# Side-chain changes in a minibinder against a glutamine methyltransferase

The target was the peptide chain release factor N(5)-glutamine methyltransferase from Muribaculaceae.

Target sequence: MPLTLSRFVRDAVSRLEKCYSGDEARSIVLGLCGDFLGTERFEHVINPDYPISVENEARLEEAMRRLENMEPLQYVTGKAYFYGMELYVDKAVLIPRQETEELCRLALDSFRTSGNRSHGAGNLPGSGLRILDVCTGSGCIAWAMSANLPGAAVFGCDISYPALEIASSQKTGARCPVFFQNDILSGDFPVTDDFDAILSNPPYVTSSEKRLMSRNVLDYEPHSALFVTDEDPLVFYRALAGLASAHLKPEGFGIVEINEAFGDGCRGLFMDYGFSNSVIIKDLNGKDRFCRFSR

Starting binder sequence: LPRRPGRKELEVVAIRNPERDSATLRFRAEGRDYVLVVFWGVVDTEEGVLEKLLLYLGEKVLDKYNVEIIYRER

Modelled complex:
């Protein structure tokens, strides 16, 4: 008997319920079907007898084995959805977080408040702007800026060459950002001009917070993109503040995603570097999530 | 662009990664070494490489140079 969509969904959800809640398991299975089969969200209800080919059945079974081993769906499909874009991901990059979409919105809102003045009649949005995404990973922040500010020069850097290969390979339809390798902890930054904005989602999860994370993060996502020591939890923010002190234009701003436990420390660090307009911004769950800074 | 007498030379080594859709551009300009990571299709043409160099270095810096692209396999 040929496998049908409704039968696959039911059986796959039952298999994943050993590892996930029923709602999570269903969401993962429907996401898998959407990617592998091209089915719509409710197609298993609308077209329950939709036939699954022998080839697709084999692909789905391999995917199910990876999912049962707690591998994130985004690594199984090789795709993450971020800020209206479909991005390629693999184990070399952090899977883009929903909170980081808010960072992108805050940055774009900041340009609208002041950057609308740089958007004259006949110019593309963002014309004349230079925007840097530090610890770019998959390039998700950089690509969101390029897609929404087609006139801007957008840059992304990361210490991880494999991450930059992923970032540079994205097929969003936007102008590709310029990606370059850099260790911001080295204190050497190889650029020739300053930026209107510096944006970052750096590593900030402490070693002691590591035990609070799920297996699909701990076992699969790159630890260098996530973790800092308990002894120096603000190391990346100190490097970002130094970089911004040297390379942020006088009228520019920065936005960084932060550890909610260290908001005041992070704000104070940017103020110590001369960013007198440093504020903590909460996410939609009321947690300290971003620091926006300017001179 | 046509080569212009009196400009400095900028040698850009383009290295494709056949396992990924990427390439690197390695060069030395203004006394510094640079590594850019680009989509591999960028290195299909001189114009693609020049566009990325223009974005990164800026027109004033890039105008000092005649660019030569050297292709290598990893």
């Amino acid at each position: 008997m040929p496998l049908t969509l409704s039968r696959f969904v039911r059986d796959a959800v039952s298999r994943l319920e050993k590892c996930y809640s029923g709602d999570e398991a269903r969401s993962i299975v429907l996401g898998l079907c959407g990617d592998f089969l091209g089915t719509e969200r409710f197609e298993h209800v609308i077209n329950p007898d939709y036939p699954i080919s022998v080839e697709n059945e084999a692909r789905l079974e391999e995917a199910m084995r990876r999912l049962e081993n707690m591998e994130p769906l985004q690594y199984v499909t090789g795709k993450a959805y971020f800020y209206g874009m479909e991005l390629y991901v693999d184990k070399a990059v952090l899977i883009p977080r929903q909170e980081t979409e808010e960072l992108c919105r805050l940055a774009l809102d900041s340009f609208r408040t002041s950057g609308n003045r740089s958007h004259g009649a006949g110019n593309l949005p963002g014309s004349g702007l230079r925007i840097l995404d530090v610890c770019t990973g998959s390039g998700c922040i950089a690509w969101a800026m390029s897609a929404n500010l087609p006139g801007a020069a957008v840059f992304g850097c990361d210490i991880s060459y494999p991450a930059l290969e992923i970032a540079s390979s994205q097929k969003t339809g936007a102008r590709c950002p310029v990606f370059f390798q850099n260790d911001i902890l080295s204190g050497d930054f190889p650029v020739t001009d300053d930026f209107d904005a510096i944006l970052s989602n750096p590593p900030y999860v402490t070693s002691s917070e590591k035990r609070l994370m799920s297996r699909n993060v701990l076992d699969y996502e790159p630890h260098s993109a996530l973790f800092v020591t308990d002894e120096d939890p603000l190391v990346f923010y100190r490097a970002l503040a130094g970089l911004a002190s040297a390379h942020l234009k006088p009228e520019g701003f920065g936005i960084v995603e932060i550890n909610e436990a260290f908001g005041d420390g992070c704000r104070g660090l940017f103020m110590d570097y001369g960013f007198s307009n440093s504020v903590i911004i909460k996410d939609l769950n009321g947690k300290d999530r971003f620091c926006r800074f300017s001179r | 662009l046509p080569r212009r007498p009196g400009r400095k030379e900028l040698e850009v080594v383009a290295i494709r990664n056949p396992e990924r859709d990427s390439a690197t551009l390695r060069f030395r300009a203004e006394g510094r070494d640079y590594v850019l990571v680009v989509f591999w299709g960028v290195v299909d043409t001189e114009e693609g490489v020049l566009e990325k160099l223009l974005l990164y270095l800026g027109e004033k810096v890039l105008d000092k140079y005649n660019v030569e692209i050297i292709y290598r396999e990893r």

All structures and binding effects described here were computed, and none was measured.

## Binder helix 2 and strand 3

The first trial, Y56K, replaced a helix 2 tyrosine that lay against target F155, V178 and F180 and hydrogen-bonded to the backbone of target P190. Once lysine was introduced, the predicted interaction weakened greatly, and the starting sequence remained the working design. The variant could not be placed reliably on the target. A charged side chain probably suited this hydrophobic patch poorly.

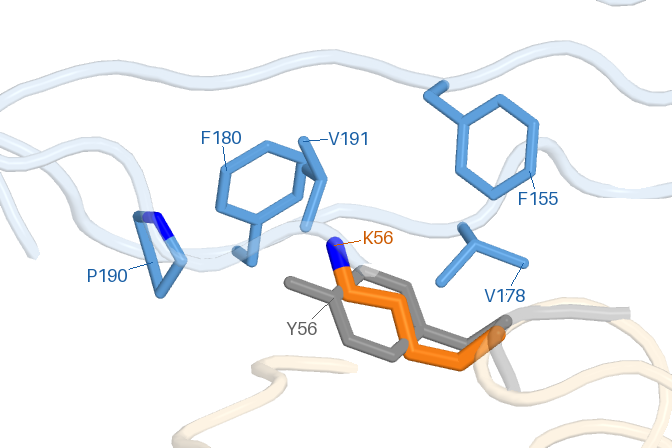
Y56K overlaid on the earlier pose, with the old side chain in gray, the new one in orange, and target F155, V178, F180 and P190 in blue. Only one of the repeated predictions is pictured each time, with dashes for its possible hydrogen bonds; the discussion ignores those that don't recur across predictions.

V35Y enlarged a strand 3 valine that grazed target F179, F180 and Q181. The prediction was that, if this mutation were introduced, binding would weaken sharply, and it was set aside. No dependable bound arrangement emerged, perhaps because the ring was too bulky for the site.

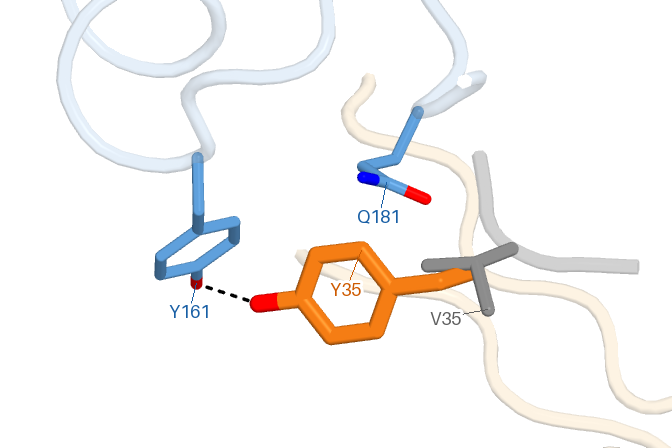
V35Y beside target Y161 and Q181.

R32L removed a strand 3 arginine that formed a salt bridge with target D188, hydrogen-bonded to the F189 backbone and rested on P190. It yielded a binder predicted to grip the target less firmly than the working design, so arginine stayed. The new contacts were uncertain, but leucine's inability to make either polar interaction was a likely cause.

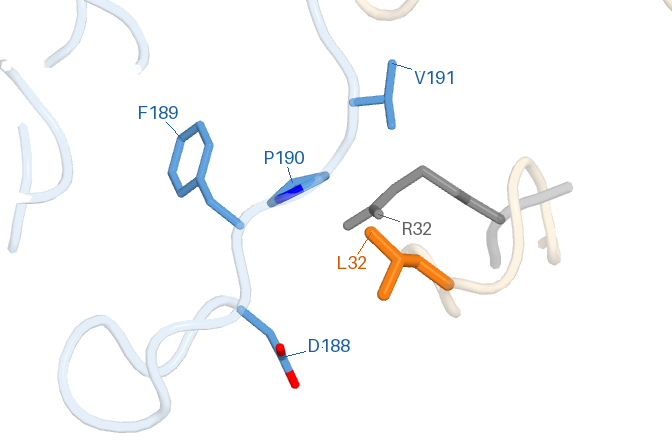
R32L with target D188, F189 and P190.

The next trial combined Y34L and F39Y in strand 3, where Y34 rested on target P190 and F39 brushed target S168 and S169. In short, the predicted result was much better, and both mutations entered the working design. Binder L34 kept the P190 contact, and Y39 settled against target C176. Elsewhere, binder L55 gained a backbone hydrogen bond to target R130, while binder K52 lost its bond to the target C176 backbone and lay near target R175. The new packing at position 39 may have helped, although this trial alone could not separate the mutations.

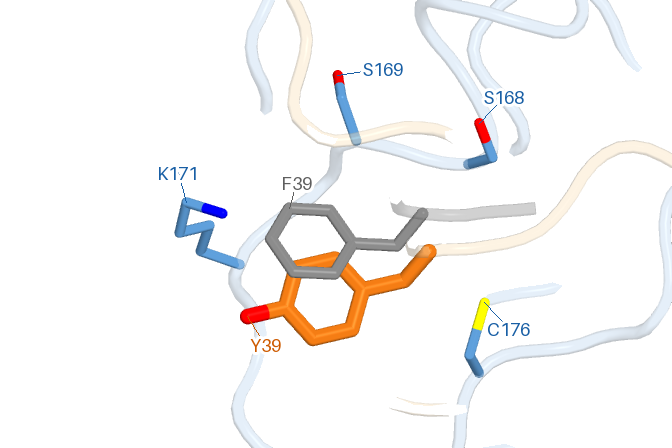
F39Y among target S168, S169, K171 and C176.

## Binder strands 2 and 3

S22T added a methyl group to a strand 2 serine that by then only skimmed target E165 and S168. For this variant, the computed affinity improved, and the mutation was carried forward. T22 nestled against target S168 and S169, while binder V35 and Y56 gained packing against target Q181 and P190, respectively. Threonine probably filled a small gap, and its branched side chain also suits a β-strand.

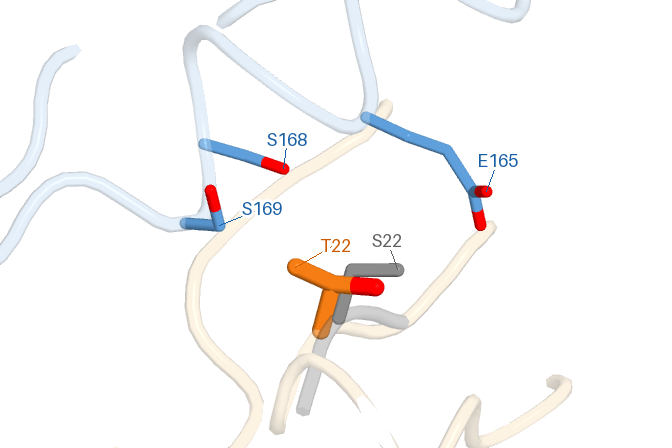
S22T next to target E165, S168 and S169.

Y39F removed the hydroxyl from the binder tyrosine lying against target C176. Once phenylalanine was restored, the modelled interaction weakened markedly, so Y39 was kept. F39 made only glancing contact with target S168 and C176, and binder T24 lost its hydrogen bond and packing with target Y161. This reversal isolated the hydroxyl as important, although no hydrogen-bond partner was evident to explain why.

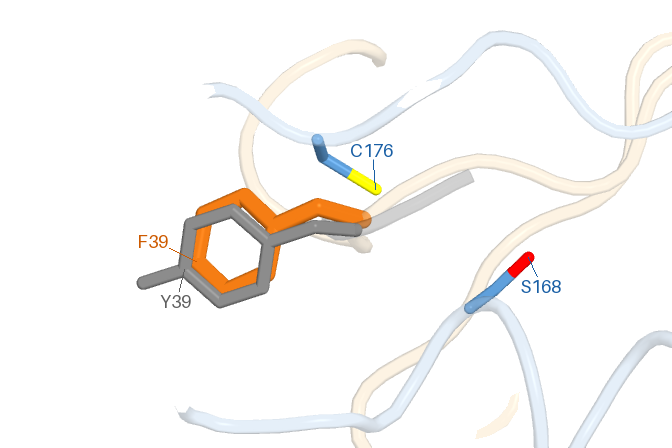
Y39F with target S168 and C176.

V35H changed a valine that now lay against target Q181 and shared a backbone hydrogen bond with it. If histidine took its place, binding was expected to fall steeply, and the working design stood. H35 only brushed target Y161 and F179 through Q181, without the hydrogen bond. A larger, more polar ring may have disturbed the pairing of the binder and target strands.

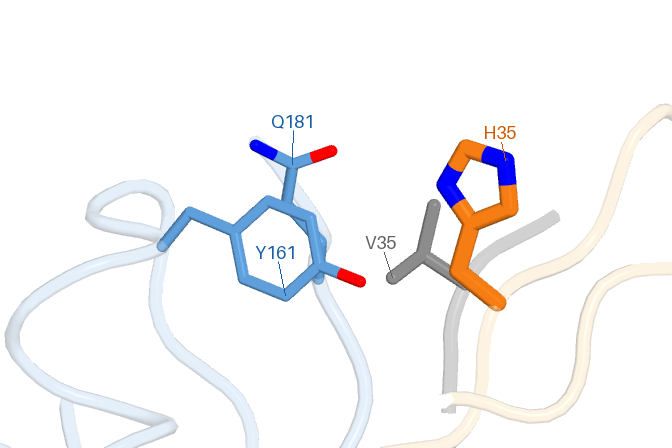
V35H near target Y161 and Q181.

V35R altered the same valine, together with E51K at a helix 2 position with no lasting target contact. The pair yielded a binder predicted to hold the target far less firmly, and neither mutation was retained. R35 leaned on target Y161 but lost the Q181 interactions, while K51 still had no steady partner. Disturbed strand pairing was again plausible, though the charge reversal at position 51 could also have contributed.

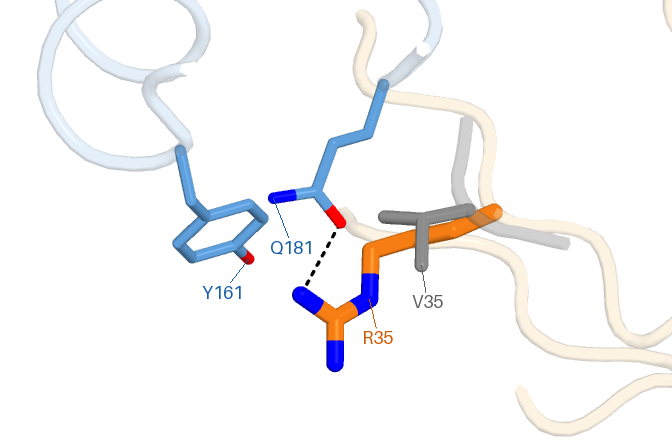
V35R alongside target Y161 and Q181.

R26W replaced a strand 2 arginine in marginal contact with target Y161. Put briefly, the predicted result was much worse, and R26 stayed. Tryptophan found no stable contact, binder T24 lost its hold on target Y161, and binder V35 lost its packing against target Q181. The large ring may have acted indirectly, by unsettling its neighbours.

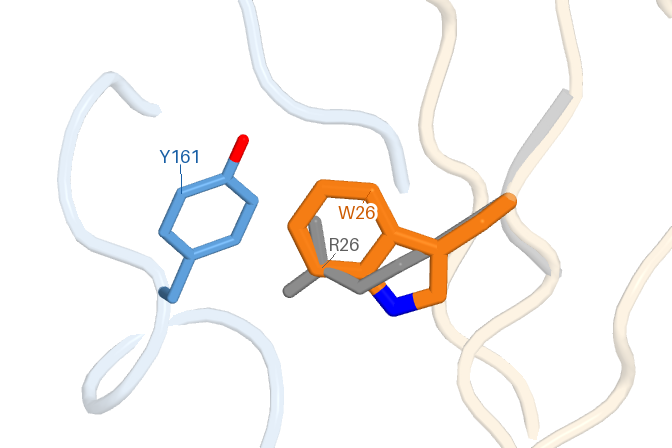
R26W with target Y161.

## The target surface around F155, V178 and F180

L55Y changed a helix 2 leucine that sat against target F155 and made a backbone hydrogen bond to target R130. For this variant, the predicted affinity declined sharply, and leucine was retained. The complex was too uncertain for contacts to be assigned. The longer, more rigid tyrosine possibly did not fit where the helix met the target.

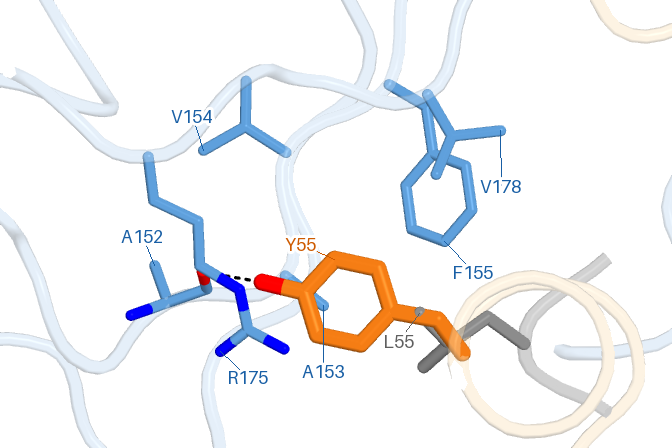
L55Y among target A153, F155, R175 and V178.

L36A shortened a strand 3 leucine that covered target V178 and F180. Once alanine was introduced, the computed interaction became far weaker, and the mutation was dropped. A36 scarcely reached target F179 and F180, suggesting that a methyl group left this hydrophobic space underfilled.

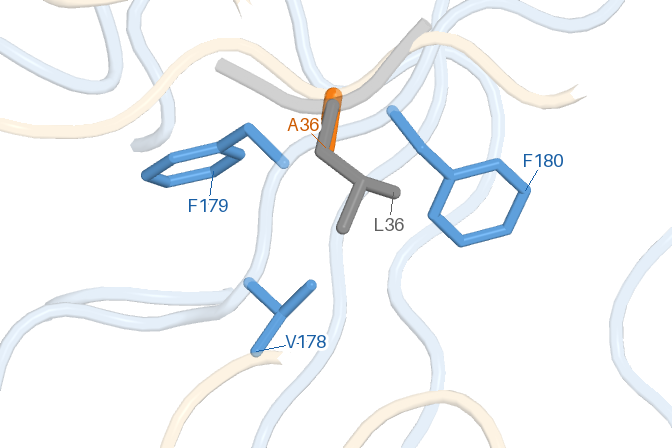
L36A with target V178, F179 and F180.

## The target helix around E165

R20Y and T22L were tried together. Binder R20, in a loop, formed a salt bridge with target D90 and lay along target E165, while binder T22 contacted target S168 and S169. If both were replaced, binding was predicted to weaken greatly, so the working design was unchanged. The variant had no trustworthy placement. Loss of the salt bridge, crowding by leucine, or both could have been responsible.

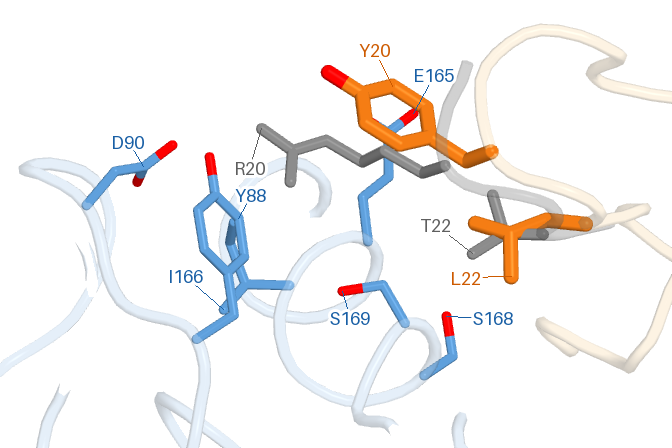
R20Y and T22L with target D90, E165, S168 and S169.

N17G removed a strand 1 asparagine that hydrogen-bonded to target E165. It yielded a binder expected to grip much less firmly, and N17 was kept. How this variant met the target remained unclear. Glycine has no side chain to offer a hydrogen bond, and its flexibility may also have loosened the strand.

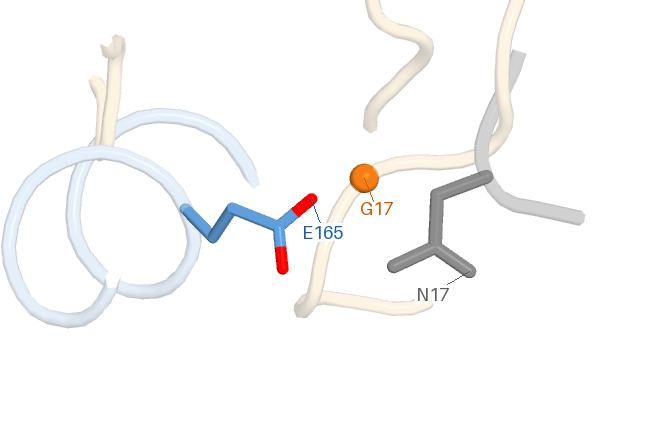
N17G overlaid on the earlier pose, with target E165.

## Binder helix 2, strand 3 and the C-terminus

K52V replaced a helix 2 lysine that lay close to target R175, another positive charge. In a word, the predicted result was better, and V52 joined the working design. It packed against target V178, while binder V37 and V42 gained contacts with target S168 and C176, respectively. The gain probably reflected both relief of charge repulsion and added hydrophobic contact.

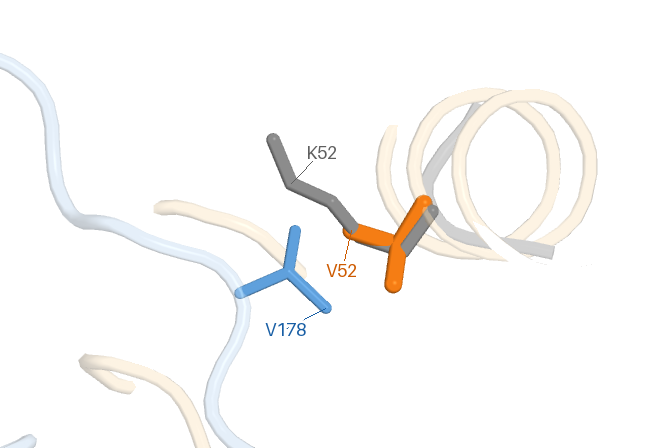
K52V beside target V178.

V35G was paired with R74L. Binder V35 touched target Y161 and Q181 and hydrogen-bonded to the Q181 backbone, and the binder's terminal R74 formed a salt bridge with target E165. For the double variant, the modelled affinity declined, and neither mutation was adopted. G35 only skimmed target F179 through Q181, and L74 had no persistent contact. Gains elsewhere, including a hydrogen bond from binder T22 to target E165, apparently did not compensate. Either mutation, or both, could have caused the decline.

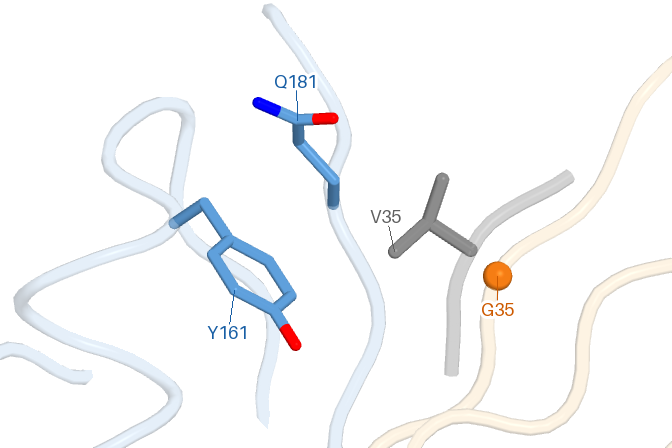
V35G with target Y161 and Q181.

## The interface as a whole

The best design overall carried S22T, Y34L, F39Y and K52V. It was predicted to bind far better than the starting sequence, and its interface was modelled with confidence.

Final binder sequence: LPRRPGRKELEVVAIRNPERDTATLRFRAEGRDLVLVVYWGVVDTEEGVLEVLLLYLGEKVLDKYNVEIIYRER

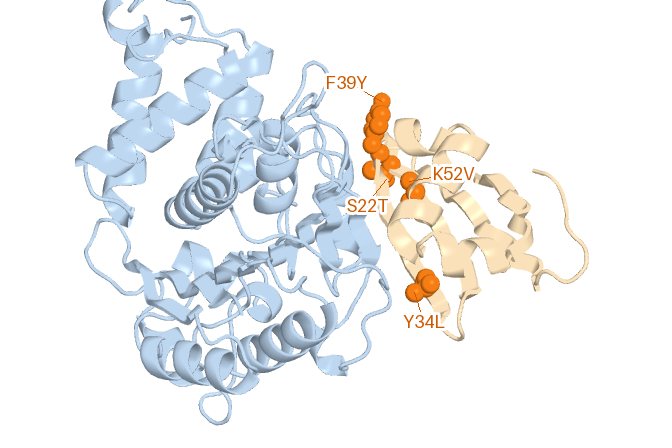
The final complex, with the target in pale blue, the binder in pale orange and the side chains that differ from the start as orange spheres.

The predictions favored a binder whose strand 3 paired with the target, through backbone hydrogen bonds from V35 and V37 to target Q181 and F179. Beside this pairing, binder L34, L36, V52, L55 and Y56 covered the hydrophobic surface formed by target F155, V178, F180 and P190. The preferred side chains were compact valines at binder positions 35 and 52, leucines at 36 and 55, tyrosines at 39 and 56, and threonine at 22. Polar contacts completed the interface: binder N17 and T24 hydrogen-bonded to target E165 and Y161, and binder R20, R32 and R74 paired with target D90, D188 and E165.

The predictions argued against lysine at binder positions 52 and 56, bulky rings at 26, 35 and 55, and removal of the Y39 hydroxyl. They also disfavored trimming L36 or N17 and exchanging R32 for leucine. Keeping R20 and R74 appeared prudent, although each was changed only alongside another mutation.